# Swapping residues in a nanobody against a DUF3127 protein

The target was a DUF3127 domain-containing protein from Verrucomicrobiota.

Target sequence: MYEMVGSVKLIEETQTFSSGFSKREFVITTEDKYPQDVKFEATKEKIEQVDRLKEGDHVKVSFNIRGNEYKGRYYVNLQAWKIENAGGEVSPSLDAAGGSSAPSGGGNLDDLEESPF

Starting nanobody, numbered sequentially along the chain: EVQLVESGGGVVQPGGSLRLSCAASGFSFSIGAYYWYRQAAGIERELIASINLDGTTNYVDSVKGRFTISRDNSENTMYLQMNSLRAEDTGLYYCTALEEVEINDFFFNVDYWGQGTLVTVSS

Structure prediction before any mutation:
């Protein structure tokens, strides 16, 4: 059982795999002494919680760690199962602003920023 | 072993055309997307075109209308048709492929890169 608190930095478009499976990724910036950008994913009905997020929202994310090996490499996903407001900073009236633009609206697989790959 | 092999690069005059190919092999799952990146000397690599499994394409403004990305899923091959080439199109062109991996309800993307093929546009 893991929890993390931070501010929403980015919300990705929902990804649909060829099998029909869907997930939606988002990034929070932690409030620690050394802030970190941490990517989570939500799947199935949990995607609705991500759909309600806006950039700048102050949230607590409850998540599981999912990991696997594939062709000699190790992959980890942080699978969010609950996203809740993290206290007094949140302004519920701003949820109507529709301010969650698609910041990665370029449709790239490469995430939040242009990757030089 | 996974491999992406680019071909079709070369020297061409301004206004000319080239067709790049990217042959993919060694994948165990569907290739959800292919991408072309290019890198000019002294500049960071830039994404210029993408094509998803369903055929949806995207292009950066500087190549839109001149370049066409396509894919042949039966051959696991992606193409970039480059028309009306300009000097600023000179650079090393990289193919990338995004494998959609599914293991025990764990879904993730794995990216692979080719070695690059050189395109030179000069008079």
């Amino acid at each position: 059982m893991y929890e993390m608190v931070g501010s929403v930095k980015l919300i990705e478009e929902t990804q649909t795999f060829s099998s029909g499976f869907s997930k939606r990724e988002f990034v929070i910036t932690t409030e620690d002494k050394y802030p970190q950008d941490v990517k989570f994913e939500a799947t199935k009905e949990k995607i609705e919680q991500v759909d309600r997020l806006k950039e700048g929202d102050h949230v607590k994310v409850s998540f599981n760690i999912r990991g696997n090996e594939y062709k000699g490499r190790y992959y980890v996903n942080l699978q969010a199962w609950k996203i809740e407001n993290a206290g007094g900073e949140v302004s519920p009236s701003l949820d109507a602003a529709g301010g969650s633009s698609a910041p990665s609206g370029g449709g790239n697989l490469d995430d939040l920023e242009e990757s030089p790959f | 072993e996974v491999q992406l092999v680019e071909s079709g690069g070369g020297v061409v005059q301004p206004g000319g055309s080239l067709r790049l190919s990217c042959a993919a092999s060694g994948f165990s799952f569907s290739i959800g997307a292919y991408y072309w990146y290019r890198q000019a000397a002294g500049i960071e690599r830039e994404l210029i075109a993408s094509i998803n499994l369903d055929g949806t394409t995207n292009y950066v403004d500087s190549v839109k209308g001149r370049f066409t990305i396509s894919r042949d899923n039966s051959e696991n091959t992606m193409y970039l048709q480059m028309n009306s080439l300009r000097a600023e199109d000179t650079g090393l062109y990289y193919c990338t492929a995004l494998e959609e991996v599914e293991i025990n309800d764990f879904f993730f993307n794995v990216d692979y890169w080719g070695q690059g093929t050189l395109v030179t546009v000069s008079s």

Every structure and every change in binding described here came from computation, not measurement.

## 1. E100→G

In the binder's CDR3 loop, E100 lay against target F17 and hydrogen-bonded to S18. For the swap to glycine, the model expected binding to rise, and this variant became the working design.

G100 only grazed F17, but binder E102 took over the contacts with F17 and S18, while binder V2 left target K71. Removing one glutamate may have let a better-placed one reach the site.

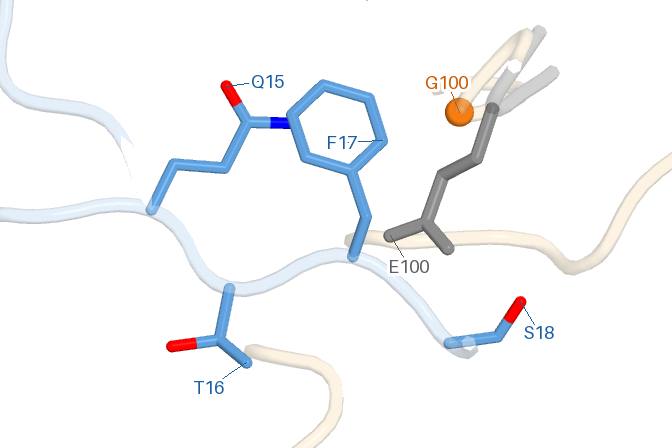
E100→G beside target F17 and S18, with the old side chain gray, the new residue orange and target residues blue. The close-ups each come from a single predicted structure, whose polar contacts are dashed; a bond that most other predictions lack is treated as absent in the text.

## 2. G100→D

Aspartate replaced the glycine that had just brushed target F17. Relative to the working design, predicted affinity was lowered, so glycine stayed.

D100 reclaimed target F17 and S18, and binder E102 lost both. The two positions apparently competed for one site, which an acid served better from 102.

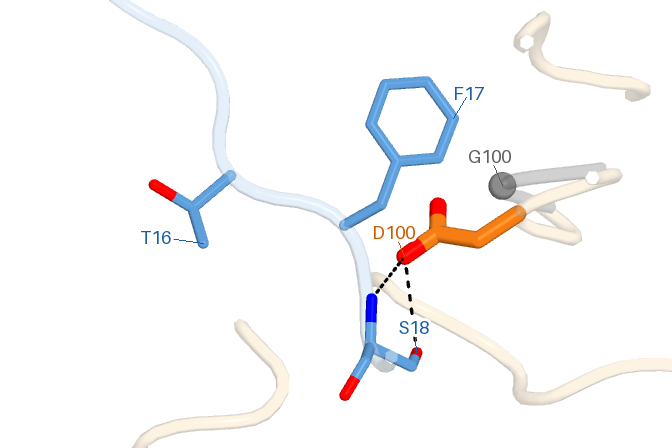
G100→D with target T16, F17 and S18.

## 3. S28→W + F107→N

S28 in CDR1 lightly touched target Y70 and K71. F107 in CDR3 rested against target F17 and F21, its backbone hydrogen-bonding to K23 and N77. With these swaps, the binder likely ranked far below the working design.

The model could not place the variant reliably. Losing a ring beside two target phenylalanines was a plausible cost, though the bulky tryptophan could also have contributed.

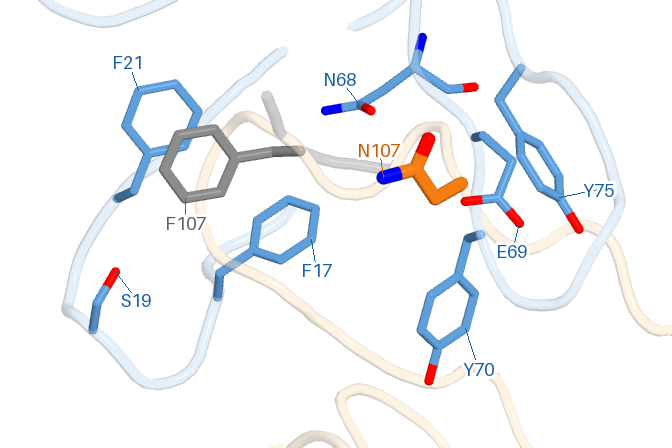
F107→N overlaid on the earlier pose, with target residues including F17 and F21.

## 4. S28→D + F107→T

The same binder positions changed again: S28 at the edge of target Y70 and K71, and F107 against F17 and F21. The model expected binding to fall.

Again no dependable pose emerged. Threonine, like asparagine, offers no flat ring to aromatic neighbors, but neither variant separated position 107 from 28.

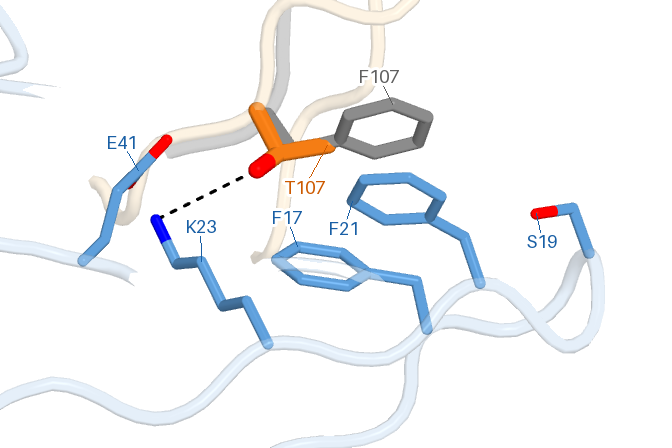
F107→T near target F17, F21 and K23.

## 5. E99→L

E99 in CDR3 both leaned on target Y70 and hydrogen-bonded to it. With leucine there, predicted affinity dropped sharply relative to the working design.

The binding mode became uncertain. Leucine's side chain cannot hydrogen-bond, so the glutamate's polar end may have mattered, either for meeting Y70 or for shaping the loop.

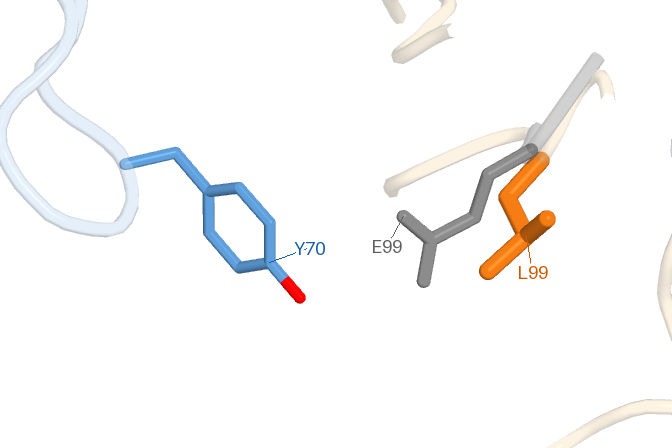
E99→L beside target Y70.

## 6. I103→R + V110→P

Within CDR3, I103 skimmed target N68, E69 and Y70, while V110 sat against Y70 and Y75. This variant likely ranked far below the working design as a binder.

No trustworthy contacts could be read. Proline might have bent the backbone away from the tyrosines, or the long, charged arginine might have fitted poorly.

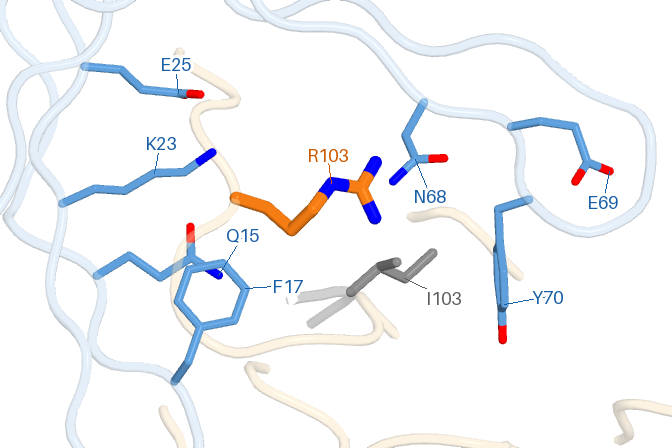
I103→R overlaid on the earlier pose, with target residues including N68, E69 and Y70.

## 7. V101→Y

V101 in CDR3 nestled against target Y70. For tyrosine at this position, the model expected binding to fall steeply.

The variant found no convincing placement. Because this swap came alone, it suggested that the space beside Y70 suited a compact hydrophobic group and could not take a large ring.

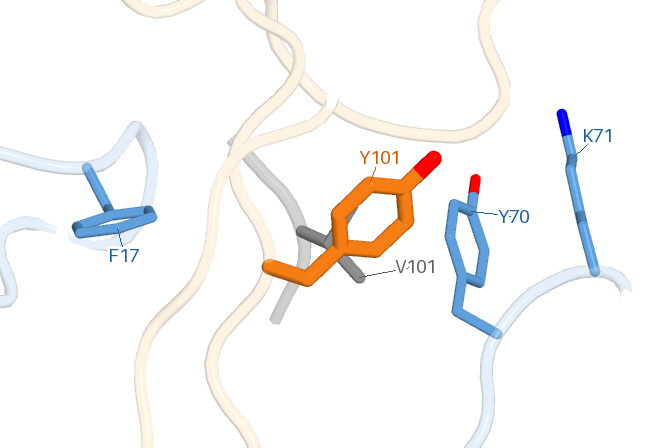
V101→Y overlaid on the earlier pose, with target F17, Y70 and K71.

## 8. L53→N + F106→N + N109→F

L53 in CDR2 touched target S18. In CDR3, F106 spread across target R66, G67, N68, Y75 and N77, and N109 hydrogen-bonded to Q15. Computed affinity was lower than that of the working design.

The pose was unresolved. Giving up the broad contact of F106 seemed a likely cost, but all three swaps altered residues that met the target.

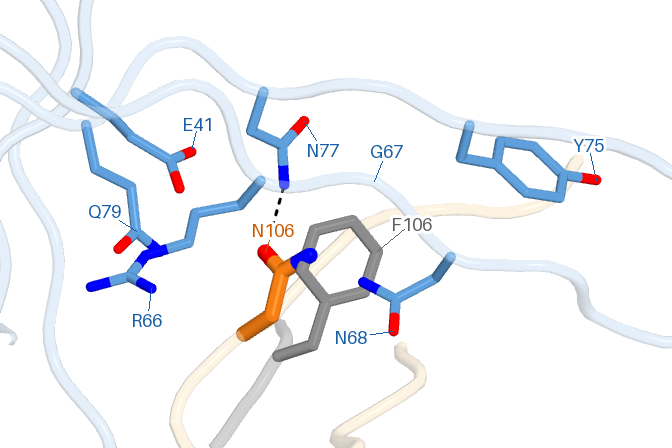
F106→N among target R66, G67, N68, Y75 and N77.

## 9. F106→D + F108→I + V110→G

Binder F106 covered the target patch around R66 and N77, while binder F108 and V110 both pressed on target Y70 and Y75. With all three replaced, the binder likely ranked far below the working design.

The model settled on no clear complex. Two rings and a valine had gone at once, probably removing too much nonpolar surface, whatever attraction aspartate might have had for R66.

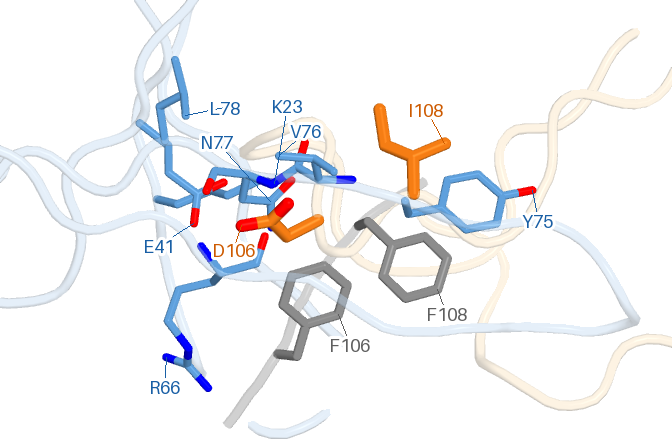
F106→D + F108→I overlaid on the earlier pose, near target R66, Y75 and N77.

## 10. L53→E + F108→P

Binder L53 had lain against target S18, and binder F108 against Y70 and Y75. For this pair of swaps, the model expected a large fall in binding.

The new contacts could not be assigned. Proline removed a ring and constrained the CDR3 backbone, either of which could have hurt, as could the added charge at 53.

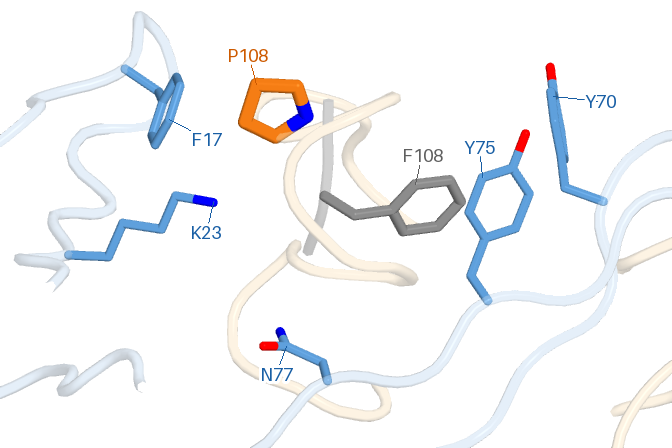
F108→P with target residues including Y70 and Y75.

## 11. A33→K + I103→V

A33 in CDR1 had no lasting contact, and I103 in CDR3 only skirted target N68, E69 and Y70. Relative to the working design, predicted affinity was raised, and both swaps were carried forward.

V103 settled onto Y70, while K33 found no steady partner. The backbones of binder S30 and D105 gained hydrogen bonds to target S18 and R66, respectively. Binder F29 and L53 lost their contacts, and E99 its hydrogen bond to Y70, so that bond was apparently dispensable. The smaller valine may have seated the loop better, though its effect was not isolated.

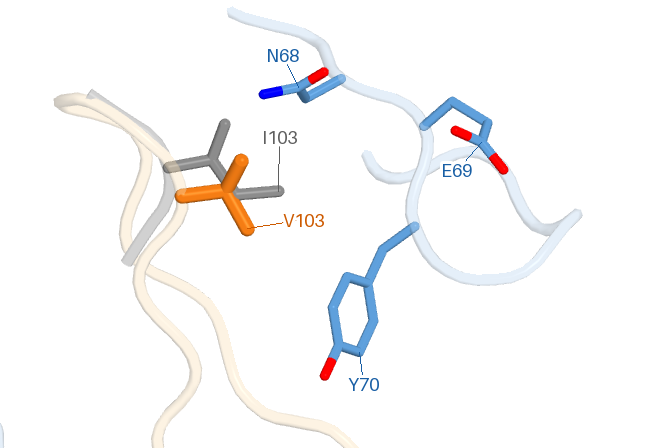
I103→V beside target N68, E69 and Y70.

## 12. S30→I + F107→H

S30 in CDR1 hydrogen-bonded to target S18 through both backbone and side chain, and binder F107 lay against target F17 and F21. With these swaps, the binder likely ranked above the working design, which it replaced.

I30 kept the backbone bond and rested its side chain on S18. H107 preserved the contacts of phenylalanine, including the backbone bonds to target K23 and N77, although binder D105 lost its bond to R66. Unlike asparagine or threonine, histidine retained a flat ring, which may explain why it fitted. The gain could have come from either swap.

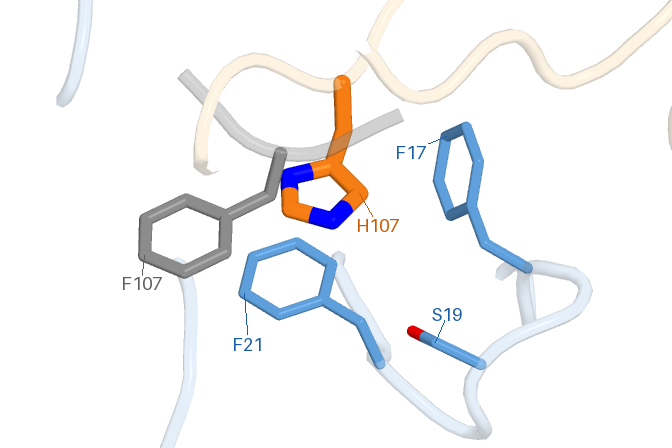
F107→H with target F17, S19 and F21.

## 13. E102→Y + D105→S + F106→W

In CDR3, E102 touched target F17 and hydrogen-bonded to S18 and S19, D105 brushed R66, and F106 covered the patch around N68 and Y75. The model expected binding to fall heavily.

No reliable pose remained. Tyrosine probably could not mimic a carboxylate's hold on the target backbone, and tryptophan may have been too large, but the causes could not be separated.

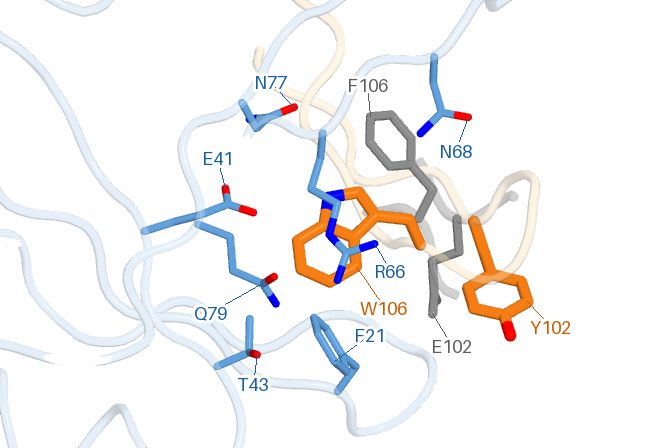
F106→W + E102→Y with target residues including F21, R66, N68 and N77.

## 14. D105→G + V110→A

Binder D105 made glancing contact with target R66, and binder V110 leaned on Y70 and Y75. Against the working design, predicted affinity was greatly lowered.

A110 still reached both tyrosines, but G105 had no stable contact and the binder shifted. Binder E99, F108 and D111 gained contacts with target Y70, N68 and R73, respectively, while I30 and E102 lost hydrogen bonds to S18. A smaller side chain and a looser backbone may have let the binder tilt away from that target loop.

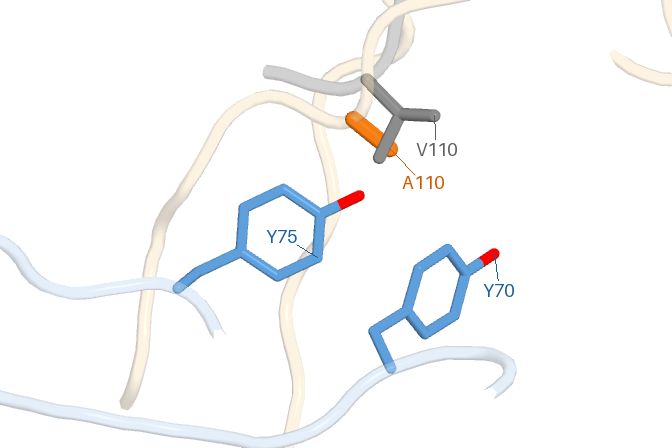
V110→A beside target Y70 and Y75.

## 15. N58→R + H107→F

N58 in CDR2 had no regular partner, and binder H107 sat against target F17 and F21. This variant likely ranked far below the working design as a binder.

R58 grazed target I11, and F107 reproduced the histidine's contacts. However, binder I30 lost target S18, and binder E102 came off F17. Since phenylalanine had served in earlier designs, arginine was a reasonable suspect, though a preference for histidine could not be excluded.

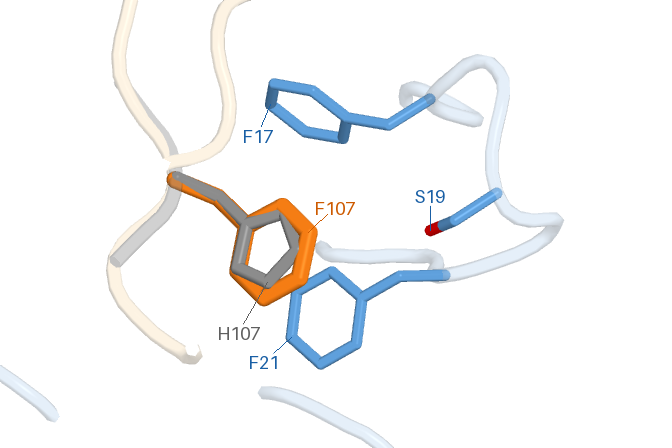
H107→F with target F17, S19 and F21.

## 16. I30→R + G100→L

Binder I30 touched and hydrogen-bonded to target S18, and binder G100 scarcely met Q15 and F17. The model expected binding to hold about level, and the working design was unchanged.

R30 bonded to the backbone of target T16 and F17, and L100 lay against Q15 and F17. A salt bridge that binder K33 had by then formed with target E12 was lost, so gains and losses may have cancelled. Position 100 evidently had room for a nonacidic side chain.

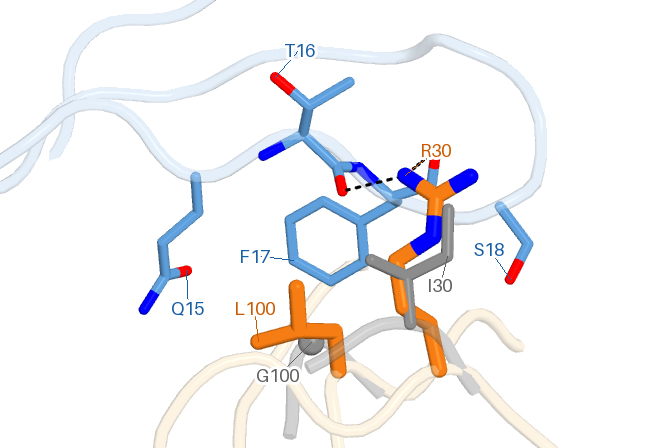
I30→R + G100→L along target Q15, T16, F17 and S18.

## 17. I30→R + N58→R

Arginines replaced binder I30, which held target S18, and N58, which had no steady contact. Predicted affinity was much lower than that of the working design.

The model could not position this variant with confidence. R30 had been tolerated alongside L100, whereas R58 had now appeared in two steep declines. That pointed toward R58, although the contacts did not explain why.

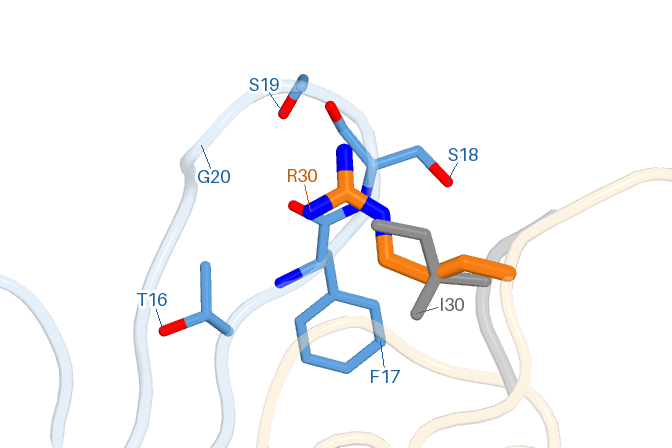
I30→R overlaid on the earlier pose, beside target T16 through G20.

## 18. N52→S + D105→N

N52 in CDR2 just reached target E13, and D105 in CDR3 just reached R66. With these swaps, the binder likely ranked far below the working design.

S52 remained marginal at E13, and N105 had no persistent contact. The pose moved, separating binder I30 from target S18 and binder E102 from F17. The negative charge at 105 may have helped orient the loop near the positive R66.

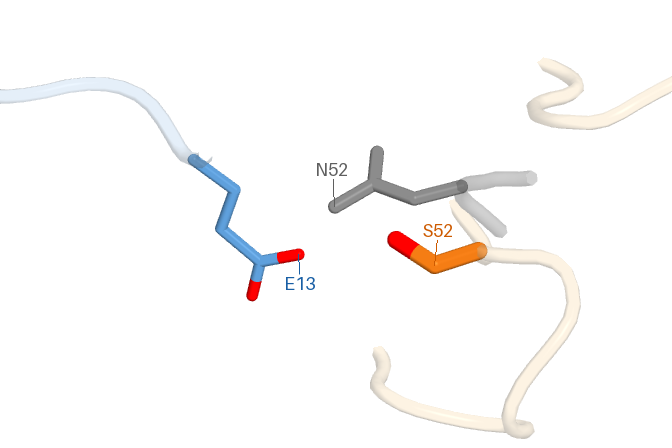
N52→S beside target E13.

## 19. N52→S + D54→S + D111→P

Binder N52 lightly touched target E13, while D54 in CDR2 and D111 in CDR3 had no consistent contacts. The model expected binding to rise, and all three swaps were kept.

Binder S52, S54 and T56 now hydrogen-bonded to E13, and D105 regained its backbone bond to target R66. P111 made no steady contact. Removing D54 plausibly relieved repulsion and let hydroxyl groups gather around the glutamate, while proline may have steadied CDR3. S52 had also been in the preceding variant, so it did not guarantee a gain.

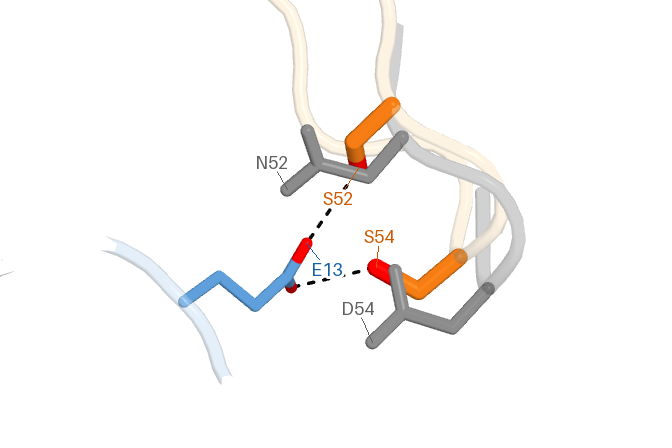
N52→S + D54→S around target E13.

## What the target wanted from a binder

Variant 19 was the best overall, with predicted binding far better than at the start. It carried S30→I + A33→K + N52→S + D54→S + E100→G + I103→V + F107→H + D111→P.

Final sequence: EVQLVESGGGVVQPGGSLRLSCAASGFSFIIGKYYWYRQAAGIERELIASISLSGTTNYVDSVKGRFTISRDNSENTMYLQMNSLRAEDTGLYYCTALEGVEVNDFHFNVPYWGQGTLVTVSS

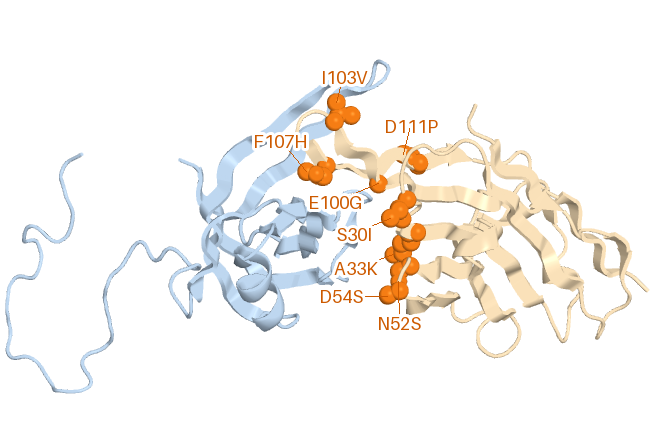
The final complex, with the target pale blue, the binder pale orange and side chains that differ from the start as orange spheres.

The predictions favored an interface carried by rings in CDR3: F106 across the target patch of R66, N68, Y75 and N77, H107 against F17 and F21, and F108 against Y70 and Y75. Compact valines at binder positions 101, 103 and 110 surrounded target Y70.

Around that core, they favored binder E102 and I30 holding the target loop at S18, with no competing acid at 100. They also favored keeping binder E99, an aspartate at 105 near target R66, and small hydroxyl side chains at 52, 54 and 56 facing target E13.

The clearest things to avoid, according to single swaps, were leucine at 99, an acid at 100 and tyrosine at 101. Combined swaps argued more tentatively against removing the rings at 106 to 108, replacing V110 or D105, and placing arginine at 58.